Substitutions in a minibinder directed at a DUF4365 domain-containing protein from Nostocales

Target sequence: MQTEQPWYIGLRSEALTKVYLTRRDDLIISQPPQKDAGGLDFLVTITKDGNYSGRIFGVQVKATASSSELIQQHNFFKLKNIKYNIKSFKDLPFPLCLFFFTLDNDKGYYKWILEPIVKDGNNAALKFNENDELRNLNDQEIDNIIAIVNNWYDHKINFVA

Starting binder sequence: MSERMKKLVEYYAKNPEKVKKKSGNPDLLYYFDAFRKHSKSGSKWYLIILFALYNILLYLLRR

A model of the two together, with the target as the first chain:
Amino acid sequence: MQTEQPWYIGLRSEALTKVYLTRRDDLIISQPPQKDAGGLDFLVTITKDGNYSGRIFGVQVKATASSSELIQQHNFFKLKNIKYNIKSFKDLPFPLCLFFFTLDNDKGYYKWILEPIVKDGNNAALKFNENDELRNLNDQEIDNIIAIVNNWYDHKINFVA
Amino acid sequence: MSERMKKLVEYYAKNPEKVKKKSGNPDLLYYFDAFRKHSKSGSKWYLIILFALYNILLYLLRR
Repeated sequence: MQTEQPWYIGLRSEALTKVYLTRRDDLIISQPPQKDAGGLDFLVTITKDGNYSGRIFGVQVKATASSSELIQQHNFFKLKNIKYNIKSFKDLPFPLCLFFFTLDNDKGYYKWILEPIVKDGNNAALKFNENDELRNLNDQEIDNIIAIVNNWYDHKINFVA
Repeated sequence: MSERMKKLVEYYAKNPEKVKKKSGNPDLLYYFDAFRKHSKSGSKWYLIILFALYNILLYLLRR
């Protein structure tokens, strides 16, 4: 038997993700058809002048029923028992966040799965992030995500096939 | 995704030099290269990359 989580856990966590990403005016979300998505829940476009742009990041969504599954540490939260497997995503060519929700209080948290980094101002890269440290999800942190993603795109090397 | 848009994406994935003529957008070039690599390797991610390209092309066609 897989998990005994409530029937609504997927539906509610997706709804919460939509609320967090659409209560602001600088993001457009897309949920690709399951057969096309390879398991990825959302693509998010950072808008330019209210329109689609070439700047995207992915969002994977997980949740648990009870906030008692989280342990607060100095600056971060950790799950008592890891409930997700992110290794399949490491080959994606764009930044990817995990959004995590505790559904007894509808609180959101996030971490990078594929962290956009810029080495010494020269090379944009994606770091597969295996640590389990979660941060609070709020509009300030979404601003930080957007800024980091935009900086990554600013430093990408053009490829010619 | 419309069939016309899919053919357009496939055309530019095979003809990257024409992407430069059509658009100077470096994000577009990056994703065409990623699509070609993942399509070649049989990666399960090639379809999500195609979807990303579709979203970018919607932007360009509105110009």

The site on the target includes loop residues Pro32 to Gln34, the stretch from Asn51 to Ile56, which passes from a loop into a strand, and the mostly loop segment from Ser88 to Phe94. Strand residue Leu43 and helical residues Tyr153, Lys156 and Ile157 also belong to it. The binder has 63 residues and three helices. All structures and binding changes described here are computed rather than measured. Each trial modifies the running best, initially the starting design, which has no reliable placement on the target.

Trial 1 tests D33Q, and the predicted verdict is a roughly equivalent binder. The substitution removes a negative charge from binder helix 2 while keeping a polar side chain. Neither residue can be assigned dependable contacts, and the starting design is retained.

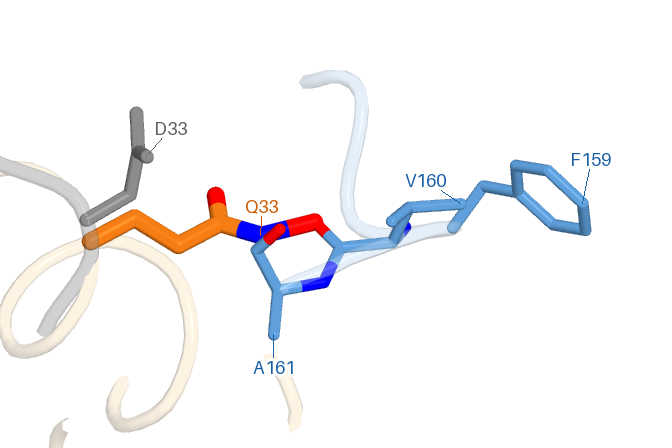
D33Q near target Phe159, Val160 and Ala161, with the old side chain in gray, the new one in orange and target residues in blue. In every panel, a dashed line is a polar contact in that particular model; only those that persist from model to model count as bonds in the text.

In trial 2, the D27F/Y30F/F51E/I56F variant is predicted to bind worse than the running best. Binder helix 2 loses a carboxylate and a hydroxyl, while helix 3 trades one ring for a charge and gains another further along. With the binding geometry unresolved, the loss cannot be traced to any one change.

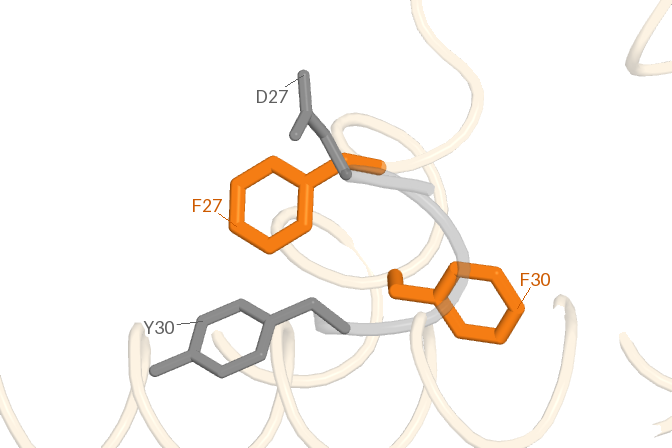
Y30F and D27F, with the old binder laid onto the new pose and no target residue close enough to draw.

In trial 3, L29I/D33L/K44A/N55K, when placed in the running best, shifts predicted binding unfavorably. Binder helix 2 becomes more hydrophobic, a loop loses a lysine and helix 3 gains one. The docking remains uncertain, so contacts offer no explanation.

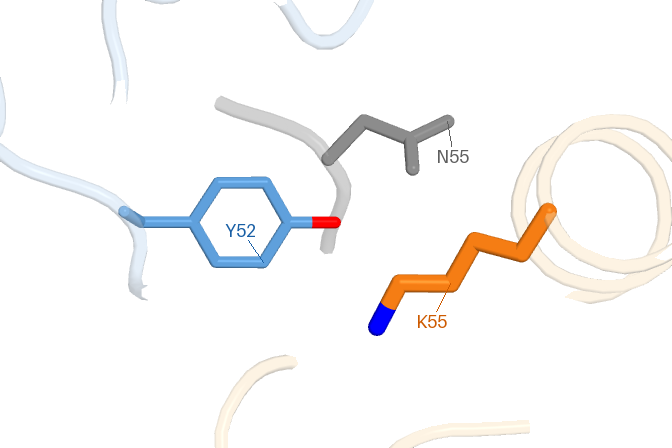
N55K beside target Tyr52, with the old binder superposed on the new pose.

The L47F variant of trial 4 is expected to associate with the target about as readily as the running best. The new ring on binder helix 3 rests against target Asp36, whereas the leucine had no reliable placement. A carboxylate offers a phenyl ring little hydrophobic surface, which may be why the contact brings no clear benefit.

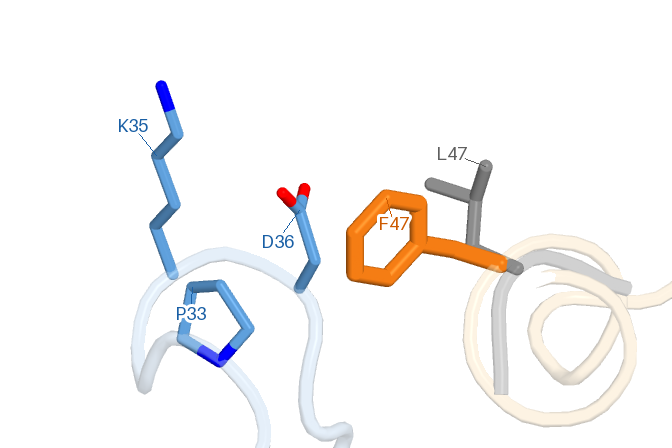
L47F with target Pro33, Lys35 and Asp36.

Given R62K in trial 5, computed binding stays about level. This exchange near the end of binder helix 3 preserves the positive charge, and the binder's position remains undetermined.

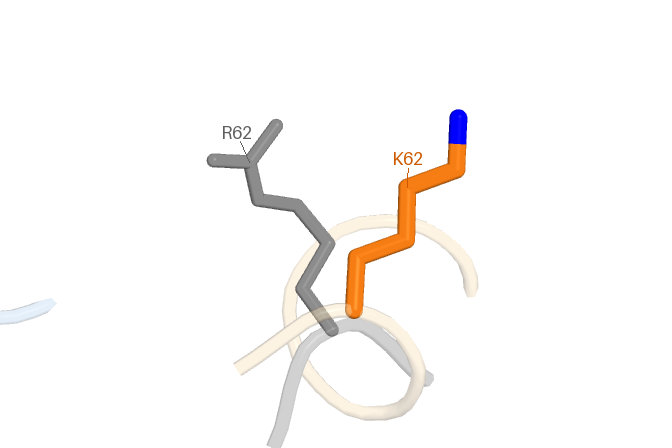
R62K, with the old binder overlaid on the new pose and no target residue within drawing range.

Under P26I, in trial 6, the modelled interface becomes weaker. Isoleucine replaces the backbone constraint of proline with a branched hydrophobic side chain early in binder helix 2. Neither version docks convincingly, leaving the cause open.

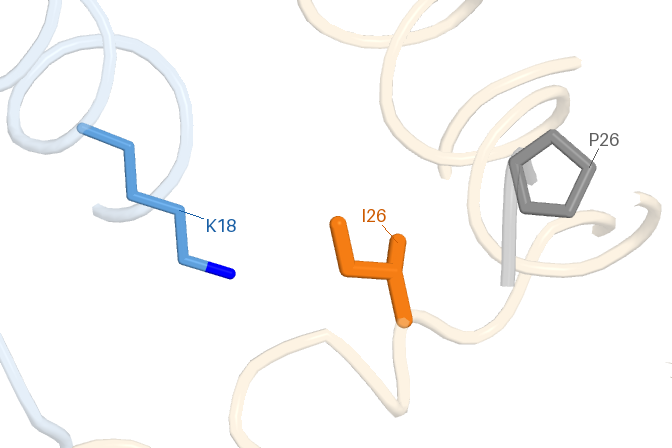
P26I near target Lys18, with the old binder superposed on the new pose.

Trial 7 tests K20Y, and the computed verdict is a binder of similar quality. An aromatic ring replaces a flexible, charged side chain in a binder loop, with no trustworthy target partner for either.

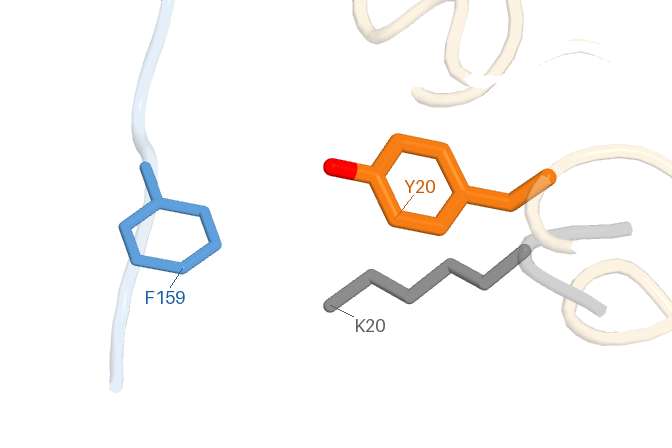
K20Y near target Phe159, with the old binder laid onto the new pose.

According to the prediction for trial 8, the Y59F variant binds much like the running best. Removing this hydroxyl from binder helix 3 leaves the arrangement of the complex in doubt.

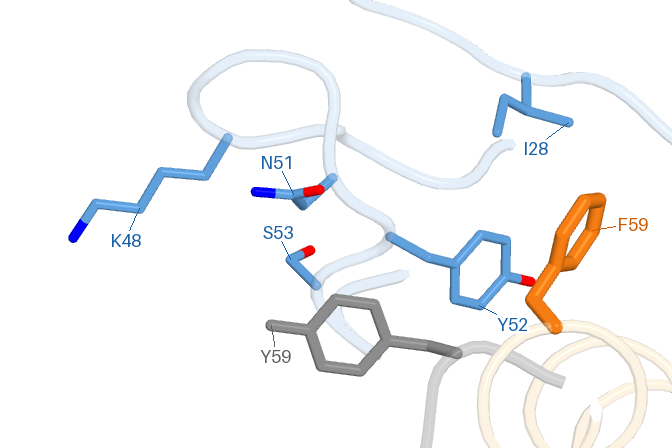
Y59F with target Ile28, Lys48, Asn51, Tyr52 and Ser53.

In trial 9, introducing P16Y/A34V/H38I/K44I shifts modelled binding unfavorably. The substitutions place aromatic or aliphatic side chains in the binder's loops and helix 2, yet no well-defined complex emerges. Added hydrophobic surface alone appears insufficient to locate the binder.

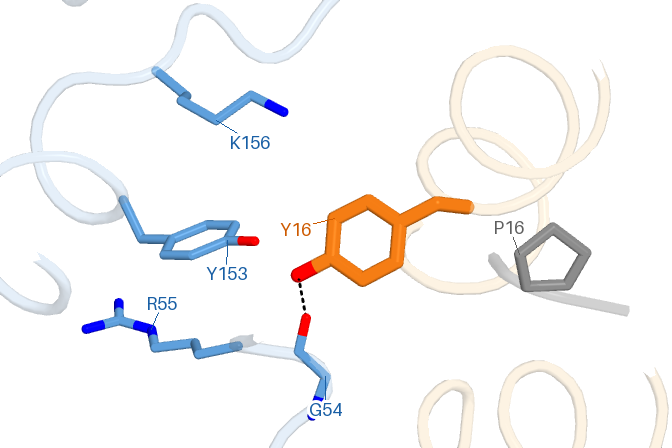
P16Y with target Gly54, Arg55, Tyr153 and Lys156, the old binder overlaid on the new pose.

The Y59W variant of trial 10 is predicted to associate about as readily as the running best. Enlarging this ring on binder helix 3 resolves the docking no better than removing its hydroxyl did. The starting design is still the running best.

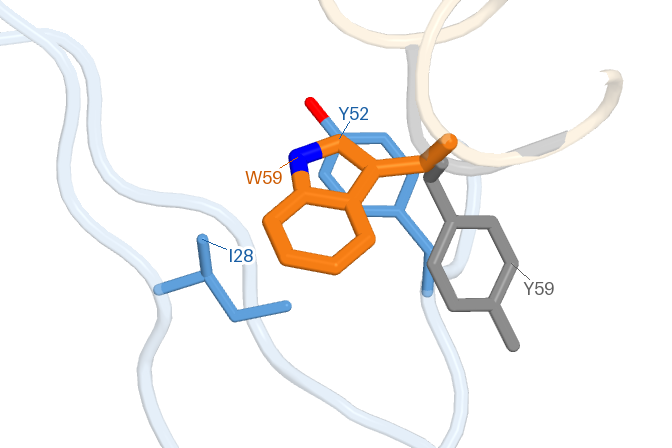
Y59W near target Ile28 and Tyr52, with the old binder superposed on the new pose.

Given Y31W/S41K/I56L/Y59E in trial 11, predicted binding rises, and these previously unplaced positions acquire defined contacts. On binder helix 2, Trp31 hydrogen-bonds to the backbone of target Gly54 and lies against target Ile56 and Pro93, while binder Lys41 just grazes target Asp91. On helix 3, binder Leu56 covers target Tyr52, Ser53 and Gly54, and binder Glu59 meets target Asn51 and Tyr52.

Tryptophan plausibly suits its location because it combines a broad nonpolar face with an NH that can donate to a backbone carbonyl. The substitutions arrive together, however, so none can be credited alone. All four are carried forward.

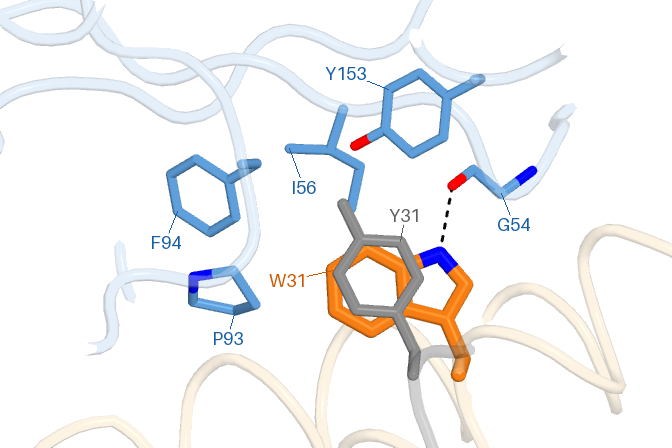
Y31W with target Gly54, Ile56, Pro93, Phe94 and Tyr153.

Under L56R, in trial 12, the predicted interface becomes weaker. Binder Leu56 lay across target residues Tyr52 to Gly54, but with arginine the complex is again poorly defined. A long cationic side chain may fit this surface less well than leucine, particularly with target Arg55 nearby. Leucine is kept.

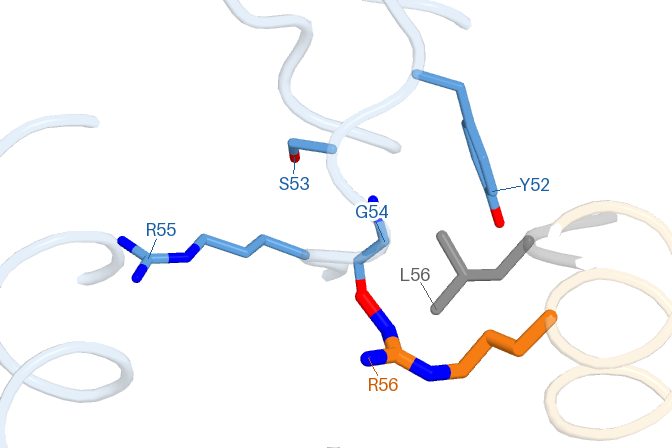
L56R with target Tyr52, Ser53, Gly54 and Arg55.

Trial 13 tests A52N, and the predicted verdict is a greatly improved binder. Ala52, on binder helix 3, made only a backbone hydrogen bond to target Tyr52. Asparagine hydrogen-bonds to that tyrosine and to the backbone of target Gly54, and nestles against both residues and target Ile56. Its short amide can both donate and accept hydrogen bonds, which probably lets it satisfy polar groups while filling space that a methyl leaves empty.

Elsewhere, binder Trp31 gains contact with target Phe94, while binder Leu29 and Trp45 lose contact with target Val160 and Pro93, respectively. This variant becomes the running best.

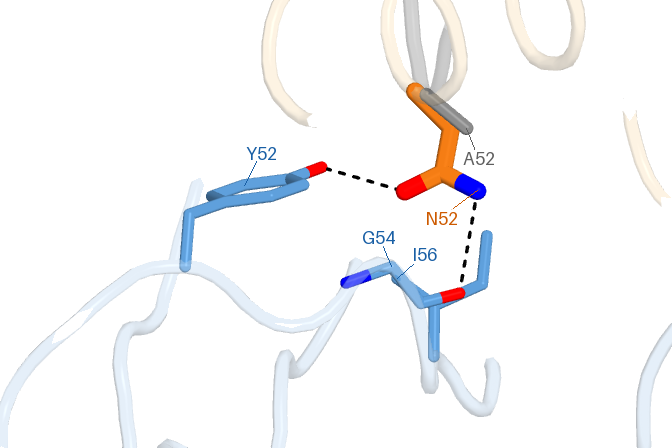
A52N with target Tyr52, Gly54 and Ile56.

According to the prediction for trial 14, the K41M variant binds about as well as the running best. Binder Lys41 by now forms a salt bridge with target Asp91, and methionine simply leans on the same residue. The ion pair may therefore contribute little net benefit, as is common when charges must give up water to meet. Lysine stays.

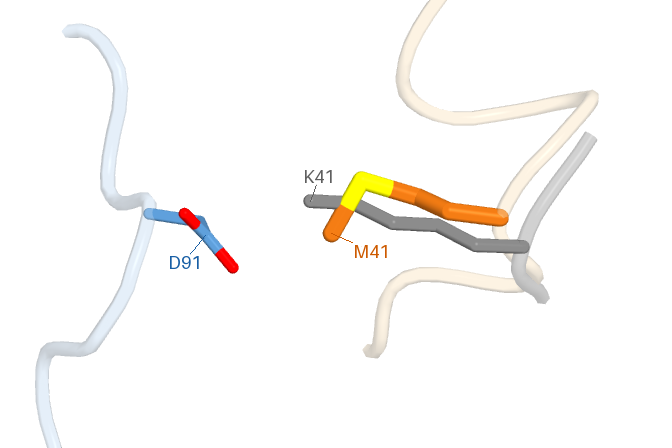
K41M beside target Asp91.

In trial 15, P26K, when placed in the running best, shifts predicted binding favorably. Both proline and lysine rest against target Ile157, so the local contact does not explain the gain, although binder Trp45 regains its contact with target Pro93. Lysine may preserve packing through its methylene groups while allowing the helices to settle differently. Proline removal is not sufficient in every setting, since P26I fared worse in the starting design. P26K is carried forward.

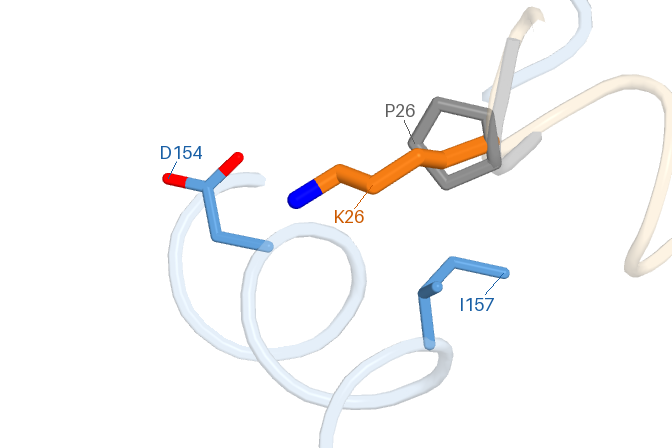
P26K with target Asp154 and Ile157.

The K41S/N52S/N55R/R63H variant of trial 16 is expected to associate far less readily than the running best. Binder Ser52 lacks the asparagine's hydrogen bonds and only brushes target Leu43, Tyr52 and Ile56. Binder Ser41 gives up the salt bridge to target Asp91, and the terminal His63 loses a glancing contact with target Asn51. Binder Arg55 lies against target Tyr52, as its predecessor did. Binder Trp31 gains packing against target Gly54 but leaves Tyr153, and binder Trp45 again parts from target Pro93.

Given the large effect of A52N and the tolerance of K41M, a likely cause is that serine is too short to replace the amide at binder position 52, though this trial does not isolate it. None of the substitutions is kept.

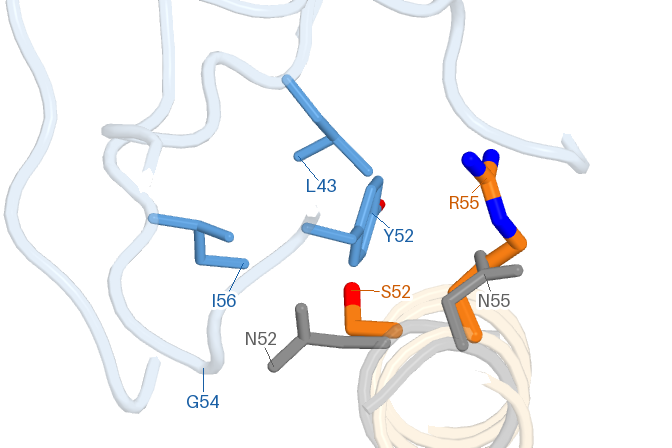
N52S and N55R with target Leu43, Tyr52, Gly54 and Ile56.

Given Y12L in trial 17, computed binding drops. Neither residue at this position on binder helix 1 touches the target consistently, so contacts do not account for the result. Tyrosine, which is retained, may help support the binder's own fold.

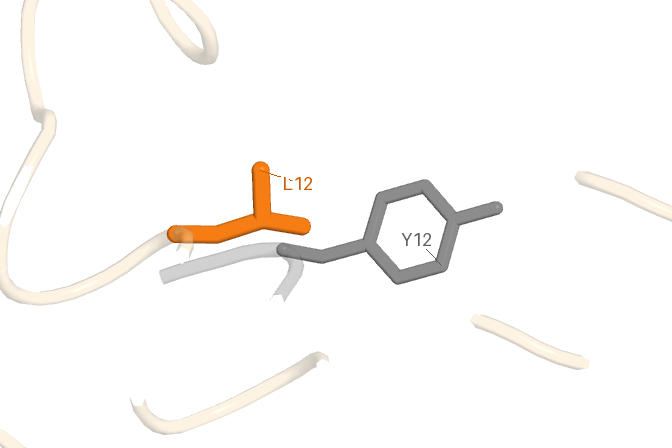
Y12L, with no target residue near enough to be drawn.

The best design overall is that of trial 15, carrying P26K/Y31W/S41K/A52N/I56L/Y59E. It is predicted to bind far better than the starting design, and its interface is modelled with confidence.

Final binder sequence: MSERMKKLVEYYAKNPEKVKKKSGNKDLLYWFDAFRKHSKKGSKWYLIILFNLYNLLLELLRR

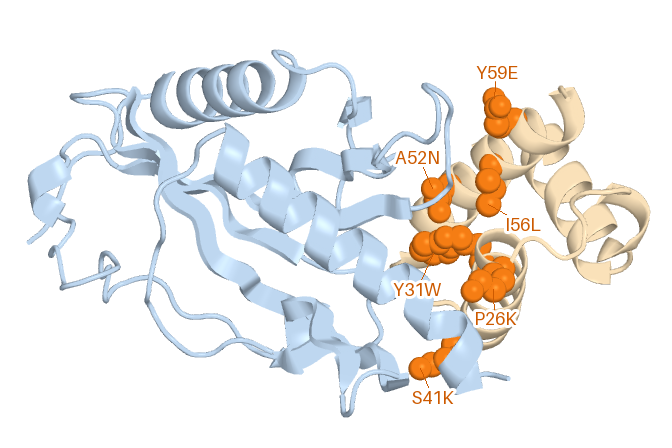
The whole final complex, with the target in pale blue, the binder in pale orange and side chains that differ from the start as orange spheres.

The predictions favor a binder whose helices 2 and 3 hydrogen-bond to the backbone of target Gly54 while covering the nonpolar surface around it. The clearest preference is for asparagine at binder position 52, engaging target Tyr52, Gly54 and Ile56. Tryptophan at binder position 31 reaches the same glycine and spans target Ile56, Pro93, Phe94 and Tyr153, while leucine at binder position 56 covers the loop from Tyr52 to Gly54. Both entered within a group of substitutions, so their individual shares are less certain. Lysine is favored over proline at binder position 26, beside target Ile157, whereas position 41 accepts lysine or methionine against target Asp91.

Unchanged residues extend the modelled interface, although none was tested alone. Binder Trp45, Ile48, Ile49 and Phe51 supply hydrophobic packing around target Pro33 and Pro93. Binder Tyr30 and His38 hydrogen-bond to the backbone of target Pro93 and Asp91, respectively, and binder Asp27 pairs with target Arg55. The predictions argue against arginine at binder position 56, alanine and probably serine at position 52, and leucine in place of binder Tyr12. They also give no support to adding hydrophobic bulk without a matching surface on the target.